Researcher: The target is bacterial NADH-quinone oxidoreductase subunit C: MGLEEIKQRFKKEFGDDKNILLWSERGYDYASVARDKIFNAVKILKDNFAFDMLMDLFCVDYLNYSTPLPEGSRFEIMTHLYSTKTGARIFIKSYYPSQSPAADSLTPLYPAADWFEREVFDMYGVEFKKHPDLRRILMYEGFEGHPLRKDYDIKKRQPLAALIKKEKSVFEK

The starting design is a 70-residue minibinder: RDDFDIYEYPDVFYIFFRDGNFFKYREDRNGNIYISIFFFFRDGDRDFYIFIHIYIDPDGDIDIDIFIRR

The two are predicted to dock like this:
């Protein structure tokens, strides 16, 4: 099962959506998928193409970079899927605006998304709709702002309430 | 085939491994360093995940959070 089969399946499911692109680069497969299609696209990859593992989900803030992005976009979320059965990988990009960035949570598909989405929320302020417990994971509860944003105020001095953090263990709910 | 690959994004240094593990390094505008380490372990029909966050402030103070899920 390769990229060409994924292209055909996405064309069948989503039609001729200009905001869905698939390509190969430097030996790896990529997709760019509209934010309103990303959950269904990932579900197809999980269910029909054996991408049984979410390896990572992280955010990039392109503020002040000259990188071409879809119009009105600031944040890219990269979703890295892996097949433990075939060794295949795919890197899925989706794009979000500066004001009120919000994505659909992948926690219904992959348990590991819980922590990754909390990290993105904490660091960048992207909301994840239907996440079961969206809250900060690195910064303390009263922390103001999102420190990995390119416009985070560098003059802002906040006490490191994380001076005393307890080791955390998150067992299945 | 290499045991790992490296991806560089504007603010993210990302290393991922064949066995499903990764290492990620990020730095904010105040000089704080955020290191994420992820381990995936499969034991029969059970999956285990270990996610380690390391936060280092500019004064060298270190904070570590460890998350485990089955």
């Amino acid at each position: 099962m390769g990229l060409e089969e994924i292209k055909q399946r996405f064309k069948k499911e989503f039609g001729d959506d200009k905001n869905i692109l698939l390509w190969s680069e430097r030996g790896y497969d990529y997709a760019s998928v509209a934010r309103d299609k990303i959950f269904n696209a990932v579900k197809i990859l999980k269910d029909n193409f054996a991408f049984d593992m979410l390896m990572d989900l992280f955010c990039v803030d392109y503020l002040n970079y000259s990188t071409p992005l879809p119009e009105g976009s600031r944040f890219e979320i990269m979703t890295h899927l892996y097949s433990t059965k075939t060794g295949a990988r795919i890197f899925i990009k989706s794009y979000y605006p500066s004001q009120s960035p919000a994505a659909d949570s992948l926690t219904p598909l992959y348990p590991a998304a819980d922590w990754f989405e909390r990290e993105v929320f904490d660091m960048y302020g992207v909301e994840f709709k239907k996440h079961p417990d969206l809250r900060r994971i690195l910064m303390y509860e009263g922390f103001e702002g999102h420190p990995l944003r390119k416009d985070y105020d560098i003059k802002k001095r906040q006490p490191l309430a994380a001076l005393i953090k307890k080791e955390k263990s998150v067992f299945e709910k | 085939r290499d045991d790992f690959d490296i991806y560089e994004y504007p603010d993210v240094f990302y290393i991922f491994f064949r066995d499903g593990n990764f290492f990620k390094y990020r730095e904010d505008r105040n000089g704080n360093i955020y290191i994420s380490i992820f381990f995936f372990f499969r034991d029969g029909d059970r999956d285990f995940y270990i996610f380690i966050h390391i936060y280092i402030d500019p004064d060298g103070d270190i904070d570590i959070d460890i998350f485990i899920r089955r």

Where does it sit?

Modeller: The binder's strands lie across a target sheet bearing Y28, D56, F58, H80 and F91, a helix bearing W115, F116 and E119, and loops around L138 and K150. These structures and all the outcomes are predictions, with no measured affinities behind them.

Researcher: The first trial makes the binder substitutions Y14->L and I68->E. Y14 lies against target D56 and F58 and hydrogen-bonds to H80, while I68 only grazes the target. Is the predicted binding tighter or looser?

Modeller: Neither; it is about the same, so the start remains the running best. L14 keeps only target F58, and E68 stays peripheral. Binder Y9 picks up target E76, which may offset some of the loss.

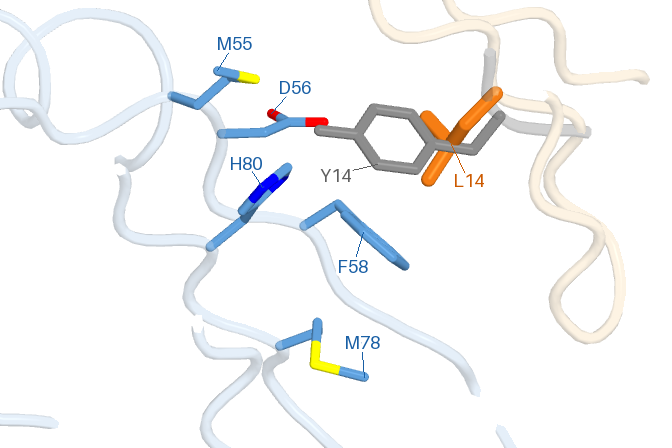
Y14->L near target D56, F58 and H80, with the old side chain gray, the new one orange and target residues blue. These views use one predicted model apiece and draw its polar contacts as dashes; a bond that most other predictions lack is treated as absent in the text.

Researcher: Next come F22->Q and R29->Q. F22 rests on target M55, D56 and F116. R29 lies along target K150 and I154 and hydrogen-bonds to that loop's backbone. Is this predicted to be the better binder?

Modeller: Yes, predicted better, and it becomes the running best. Q22 hydrogen-bonds to target D56, while binder F38 takes up M55. Q29 loses the backbone bonds but keeps its packing. A polar neighbour may suit the aspartate better than a ring, though either substitution could be responsible.

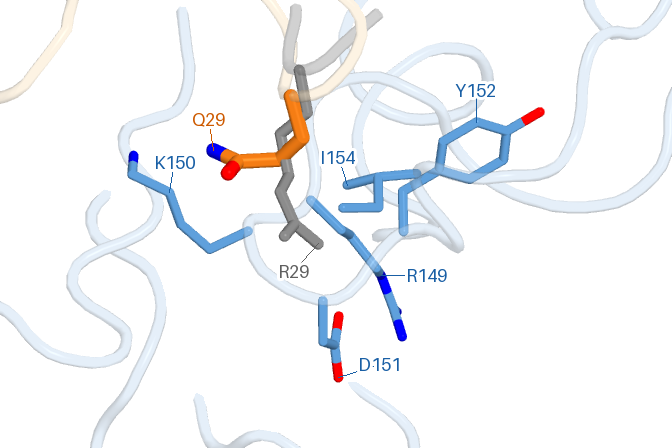
R29->Q beside target K150, Y152 and I154.

Researcher: Now Y9->W with R42->S. Y9 sits on target F58 and V60, and R42 here only brushes D52 and T84. Does the pair help or harm predicted binding?

Modeller: It harms, and is dropped. W9 adds target M78, F91 and a hydrogen bond to E76, while S42 has no lasting contact. Binder Y14 loses M78 and F38 loses M55, so the larger ring may displace useful contacts.

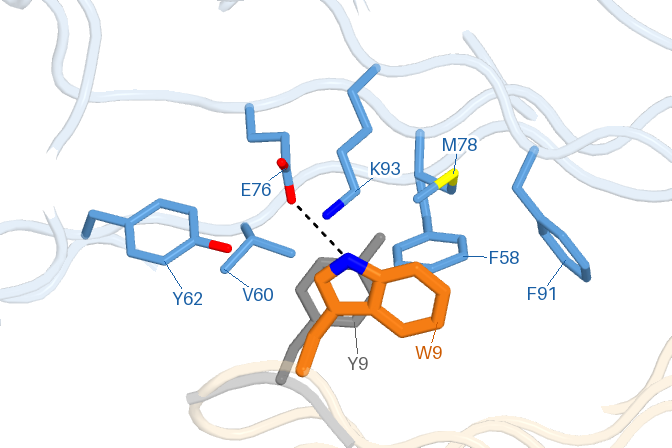
Y9->W among target F58, V60, E76, M78 and F91.

Researcher: Take Y14->W with K24->R. Y14 touches target D56, F58 and M78 and bonds to H80. K24 lies on F58 and forms a salt bridge with D56. Is the predicted effect on affinity enhancing, neutral or detrimental?

Modeller: Detrimental, so the running best stands. W14 reaches target F91 and trades the H80 hydrogen bond for one to D56. R24 bridges both D56 and E119, but binder R26 loses E119 and V12 loses F58. The bulky tryptophan may disturb its neighbours.

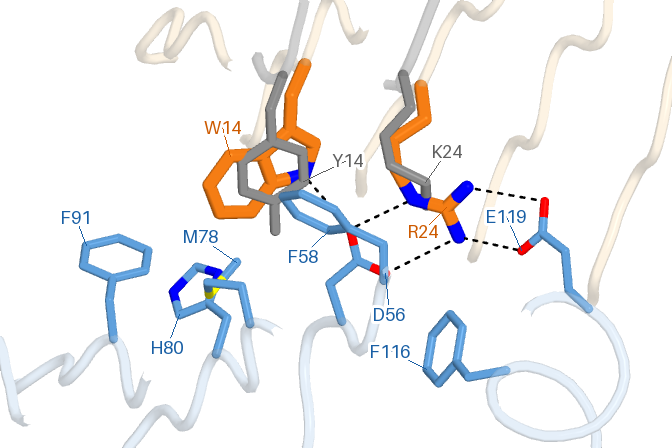
Y14->W and K24->R around target D56, F58, H80 and E119.

Researcher: This trial combines Y7->F, K24->R, H53->Q and Y55->F. Y7 touches target Y30, K24 again meets D56 and F58, H53 meets E119 and L138, and Y55 meets L160. Tighter or looser in the prediction?

Modeller: Tighter than the running best, and all four carry forward. F7 spreads over target Y28, Y30 and F91, F55 adds L138 and M139, and Q53 moves to I137. R24 again spans D56 and E119, as a long, branched cation can. Phenylalanine plausibly suits both greasy patches, though no substitution is isolated. The arginine's presence here points to tryptophan as the previous trial's problem.

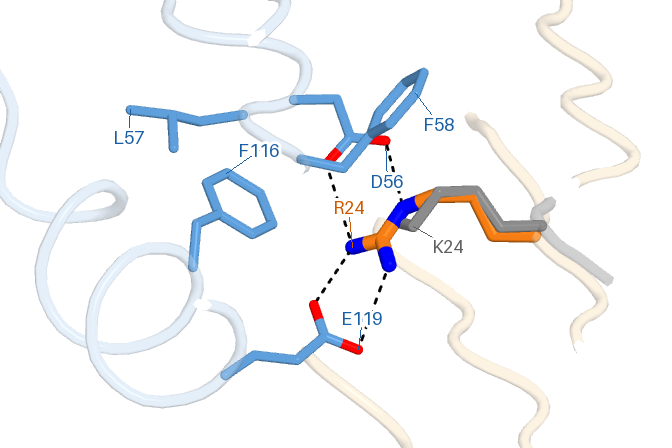
K24->R with target D56, F58 and E119.

Researcher: Consider F16->L and N30->K. F16 nestles among target Y28, H80, R89 and F91, and N30 touches I154. Does the prediction make this the better binder?

Modeller: No, it is predicted far worse and is discarded. L16 loses target F91, while K30 gains Y152 and a backbone bond to K156. Leucine may fill this aromatic site poorly, and the added lysine lies by an already basic loop. Either could contribute.

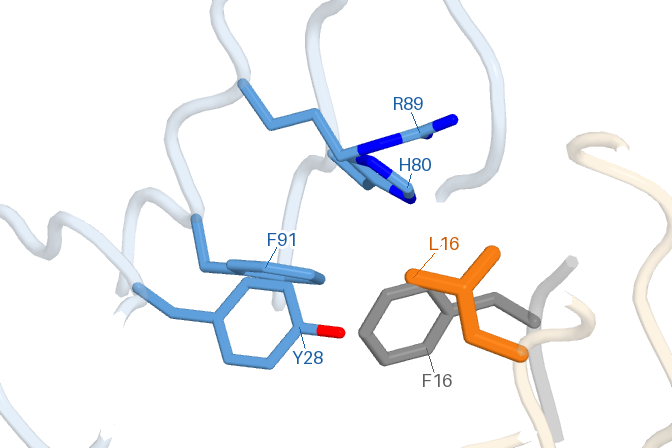
F16->L amid target Y28, H80, R89 and F91.

Researcher: Then N21->V and D63->Y. N21 skims target M55, and D63 has a salt bridge to K166. Do these help or harm in the model?

Modeller: They help predicted binding, giving a new running best. V21 makes no persistent contact, and Y63 gives up the bridge to just graze target I164. The contacts don't explain the gain. Both new residues generally favor strands, so a steadier binder sheet is one possibility.

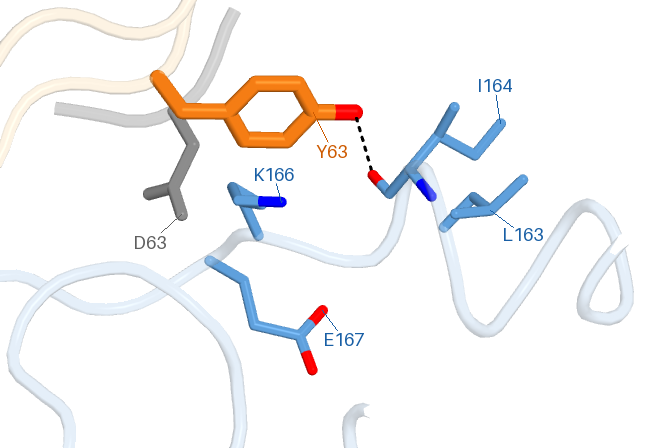
D63->Y near target I164 and K166.

Researcher: What about D5->I and R70->L? D5 lies against target Y28 and hydrogen-bonds to it, while R70 has no regular partner. How would you classify the predicted effect?

Modeller: Detrimental, and neither is kept. I5 still touches target Y28 but cannot bond to its hydroxyl, and binder F7 loses that ring too. L70 merely brushes F171 and K173. The lost polar contact is a plausible cause.

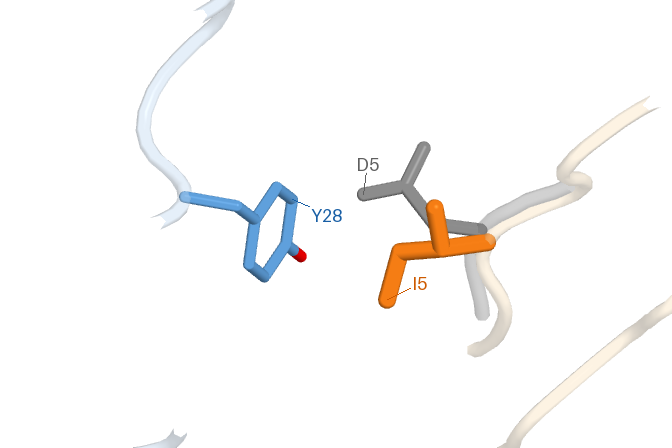
D5->I next to target Y28.

Researcher: Now Q53->N and F67->K. Q53 touches target I137 and L138, and F67 covers W115 and I137. Is binding expected to tighten or loosen?

Modeller: Neither; it is predicted to bind about as well, and the running best is unchanged. N53 keeps target L138, and K67 keeps both W115 and I137. Lysine's long hydrocarbon stem can probably stand in for the ring here.

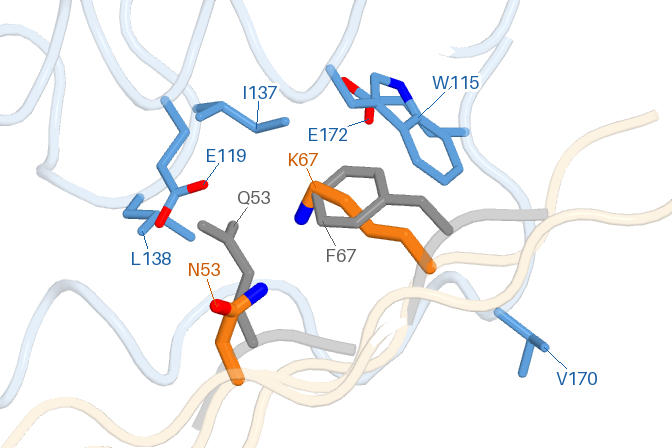
Q53->N and F67->K by target W115, I137 and L138.

Researcher: Here are R1->I, V12->I, Y14->K and F51->S. R1 has no settled contact and V12 touches target F58. Y14 meets D56, F58, M78 and H80, while F51 meets W115, F116, E119 and I137. Is this variant predicted better?

Modeller: No, predicted far worse, so it is set aside. I1 and I12 behave like their predecessors, but K14 and S51 hold no stable contact, and binder F7 slips off target Y28 and Y30. Emptying two largely hydrophobic sites probably does the damage, in unknown shares.

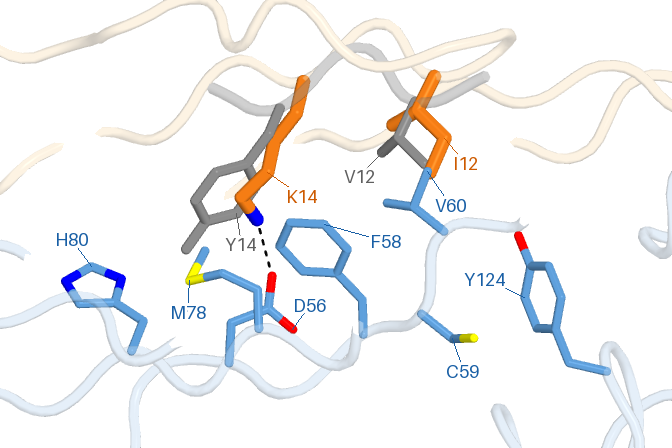
Y14->K and V12->I facing target D56, F58, M78 and H80.

Researcher: Next are P10->M, R24->Y, D65->G and F67->A. P10 sits on target V60, Y62 and Y65, and R24 bridges D56 and E119. D65 hardly reaches I137, L138 and K168, and F67 covers W115 and I137. Plainly, is that predicted to help or harm?

Modeller: Harm, by a large margin, and none is retained. M10 keeps proline's partners, but Y24 loses both salt bridges, A67 loses target I137, and G65 only skims L138. Leaving the acidic pair without that cation is a likely cost, and glycine may also loosen the strand.

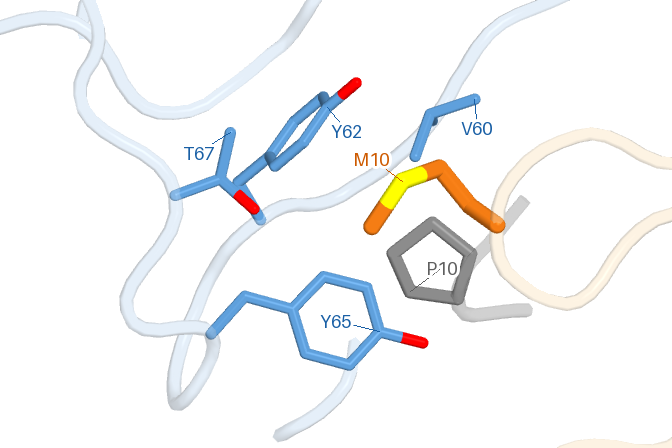
P10->M against target V60, Y62 and Y65.

Researcher: With R18->D and I66->F, the old residues only brush the target, at R89 and V170 respectively. Is the computed effect enhancing, neutral or detrimental?

Modeller: Neutral, so the running best stays. D18 forms a salt bridge with target R89, and F66 remains marginal. A bridge at the rim may earn little because water competes for both charges.

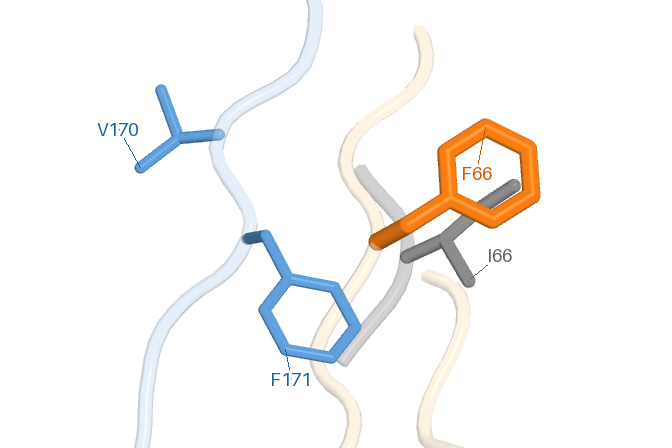
I66->F near target V170 and F171.

Researcher: Now Q22->S and D65->F. Q22 touches target M55 and D56 and bonds to the M55 backbone. D65 again lies just at the edge of I137, L138 and K168. More tightly or more loosely bound, as modelled?

Modeller: More tightly, and this is the new running best. S22 hydrogen-bonds to both target D56 and the M55 backbone. F65 settles on L138, while binder Q53 leaves that leucine and bonds to E119. Both new side chains seem better matched to their surroundings, though the credit can't be divided.

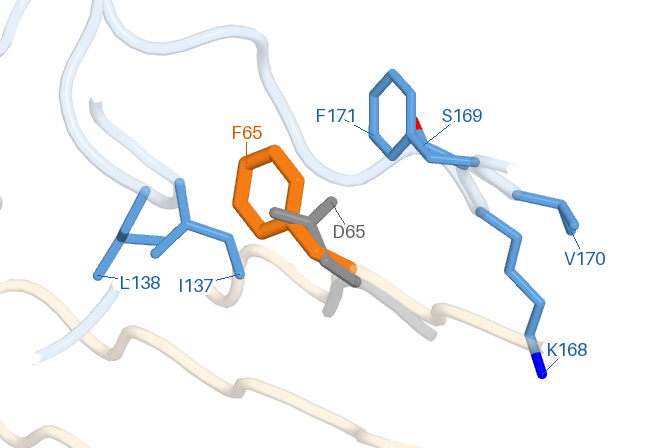
D65->F by target I137, L138 and K168.

Researcher: Take I66->E and R69->E. I66 grazes target S169, V170 and F171. R69 lies on W115, bonds to the P111 backbone and pairs with D114. Is this the better binder by prediction?

Modeller: No, predicted worse, and it is not adopted. E66 stays marginal, while E69 keeps only target W115. Charge reversal removes both polar links and puts an acid near D114, the likeliest explanation.

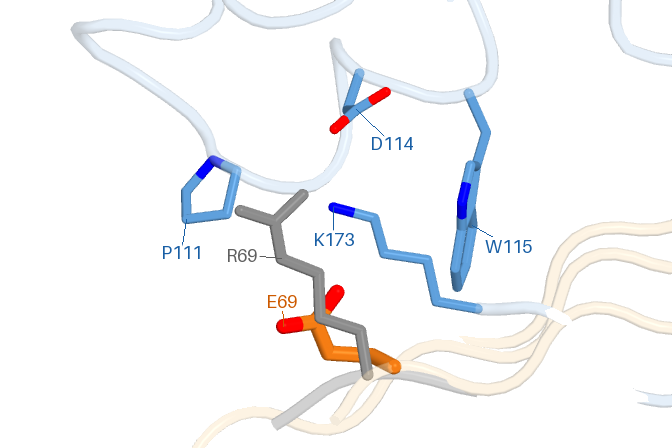
R69->E near target P111, D114 and W115.

Researcher: And Y9->F with F16->A? Y9 rests on target F58 and V60, and F16 on Y28, H80, R89 and F91. Do they help or harm predicted binding?

Modeller: They harm, so the running best holds. F9 exchanges target V60 for M78, which binder Y14 loses, as it did with W9. A16 scarcely reaches H80 and R89, probably leaving a gap. Both trials that shrink F16 fare poorly, though each includes another substitution.

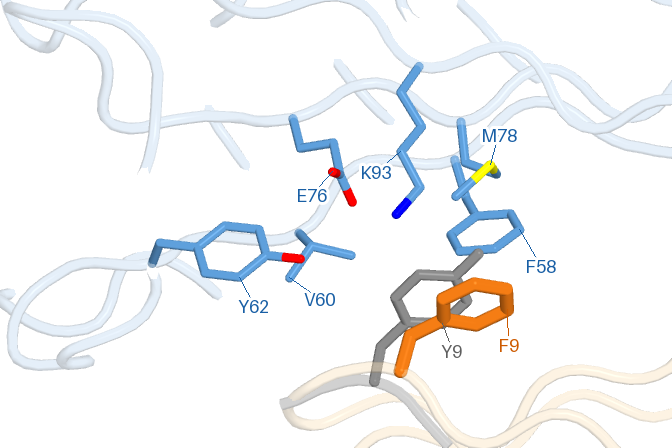
Y9->F among target F58, V60 and M78.

Researcher: Which design is best overall?

Modeller: The one carrying F7, V21, S22, R24, Q29, Q53, F55, Y63 and F65. It is predicted to bind far better than the start, with a confidently modelled interface.

Its sequence is: RDDFDIFEYPDVFYIFFRDGVSFRYREDQNGNIYISIFFFFRDGDRDFYIFIQIFIDPDGDIYIFIFIRR

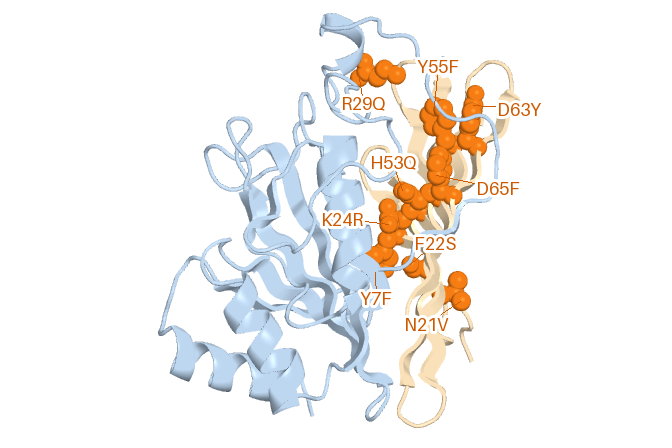
The final complex, with the target pale blue, the binder pale orange and side chains that differ from the start as orange spheres.

Researcher: What does this target want from a binder?

Modeller: With the caution that substitutions came in groups, the predictions favor aromatic cover at binder positions 7, 9 and 16 over the target's sheet, F51 against W115 and F116, and phenylalanines at 55 and 65 by L138. Position 14 suits tyrosine and appears to tolerate leucine, while 67 accepts a ring or a long lysine.

They also favor matched polar partners: a small hydrogen-bonding residue at 22 for target D56, arginine at 24 for D56 and E119, arginine at 69 for D114, and aspartate at 5 for Y28. They argue against tryptophan at 9 or 14, lysine at 14, shrinking F16 or F51, removing the charge at 24, and an acid at 69.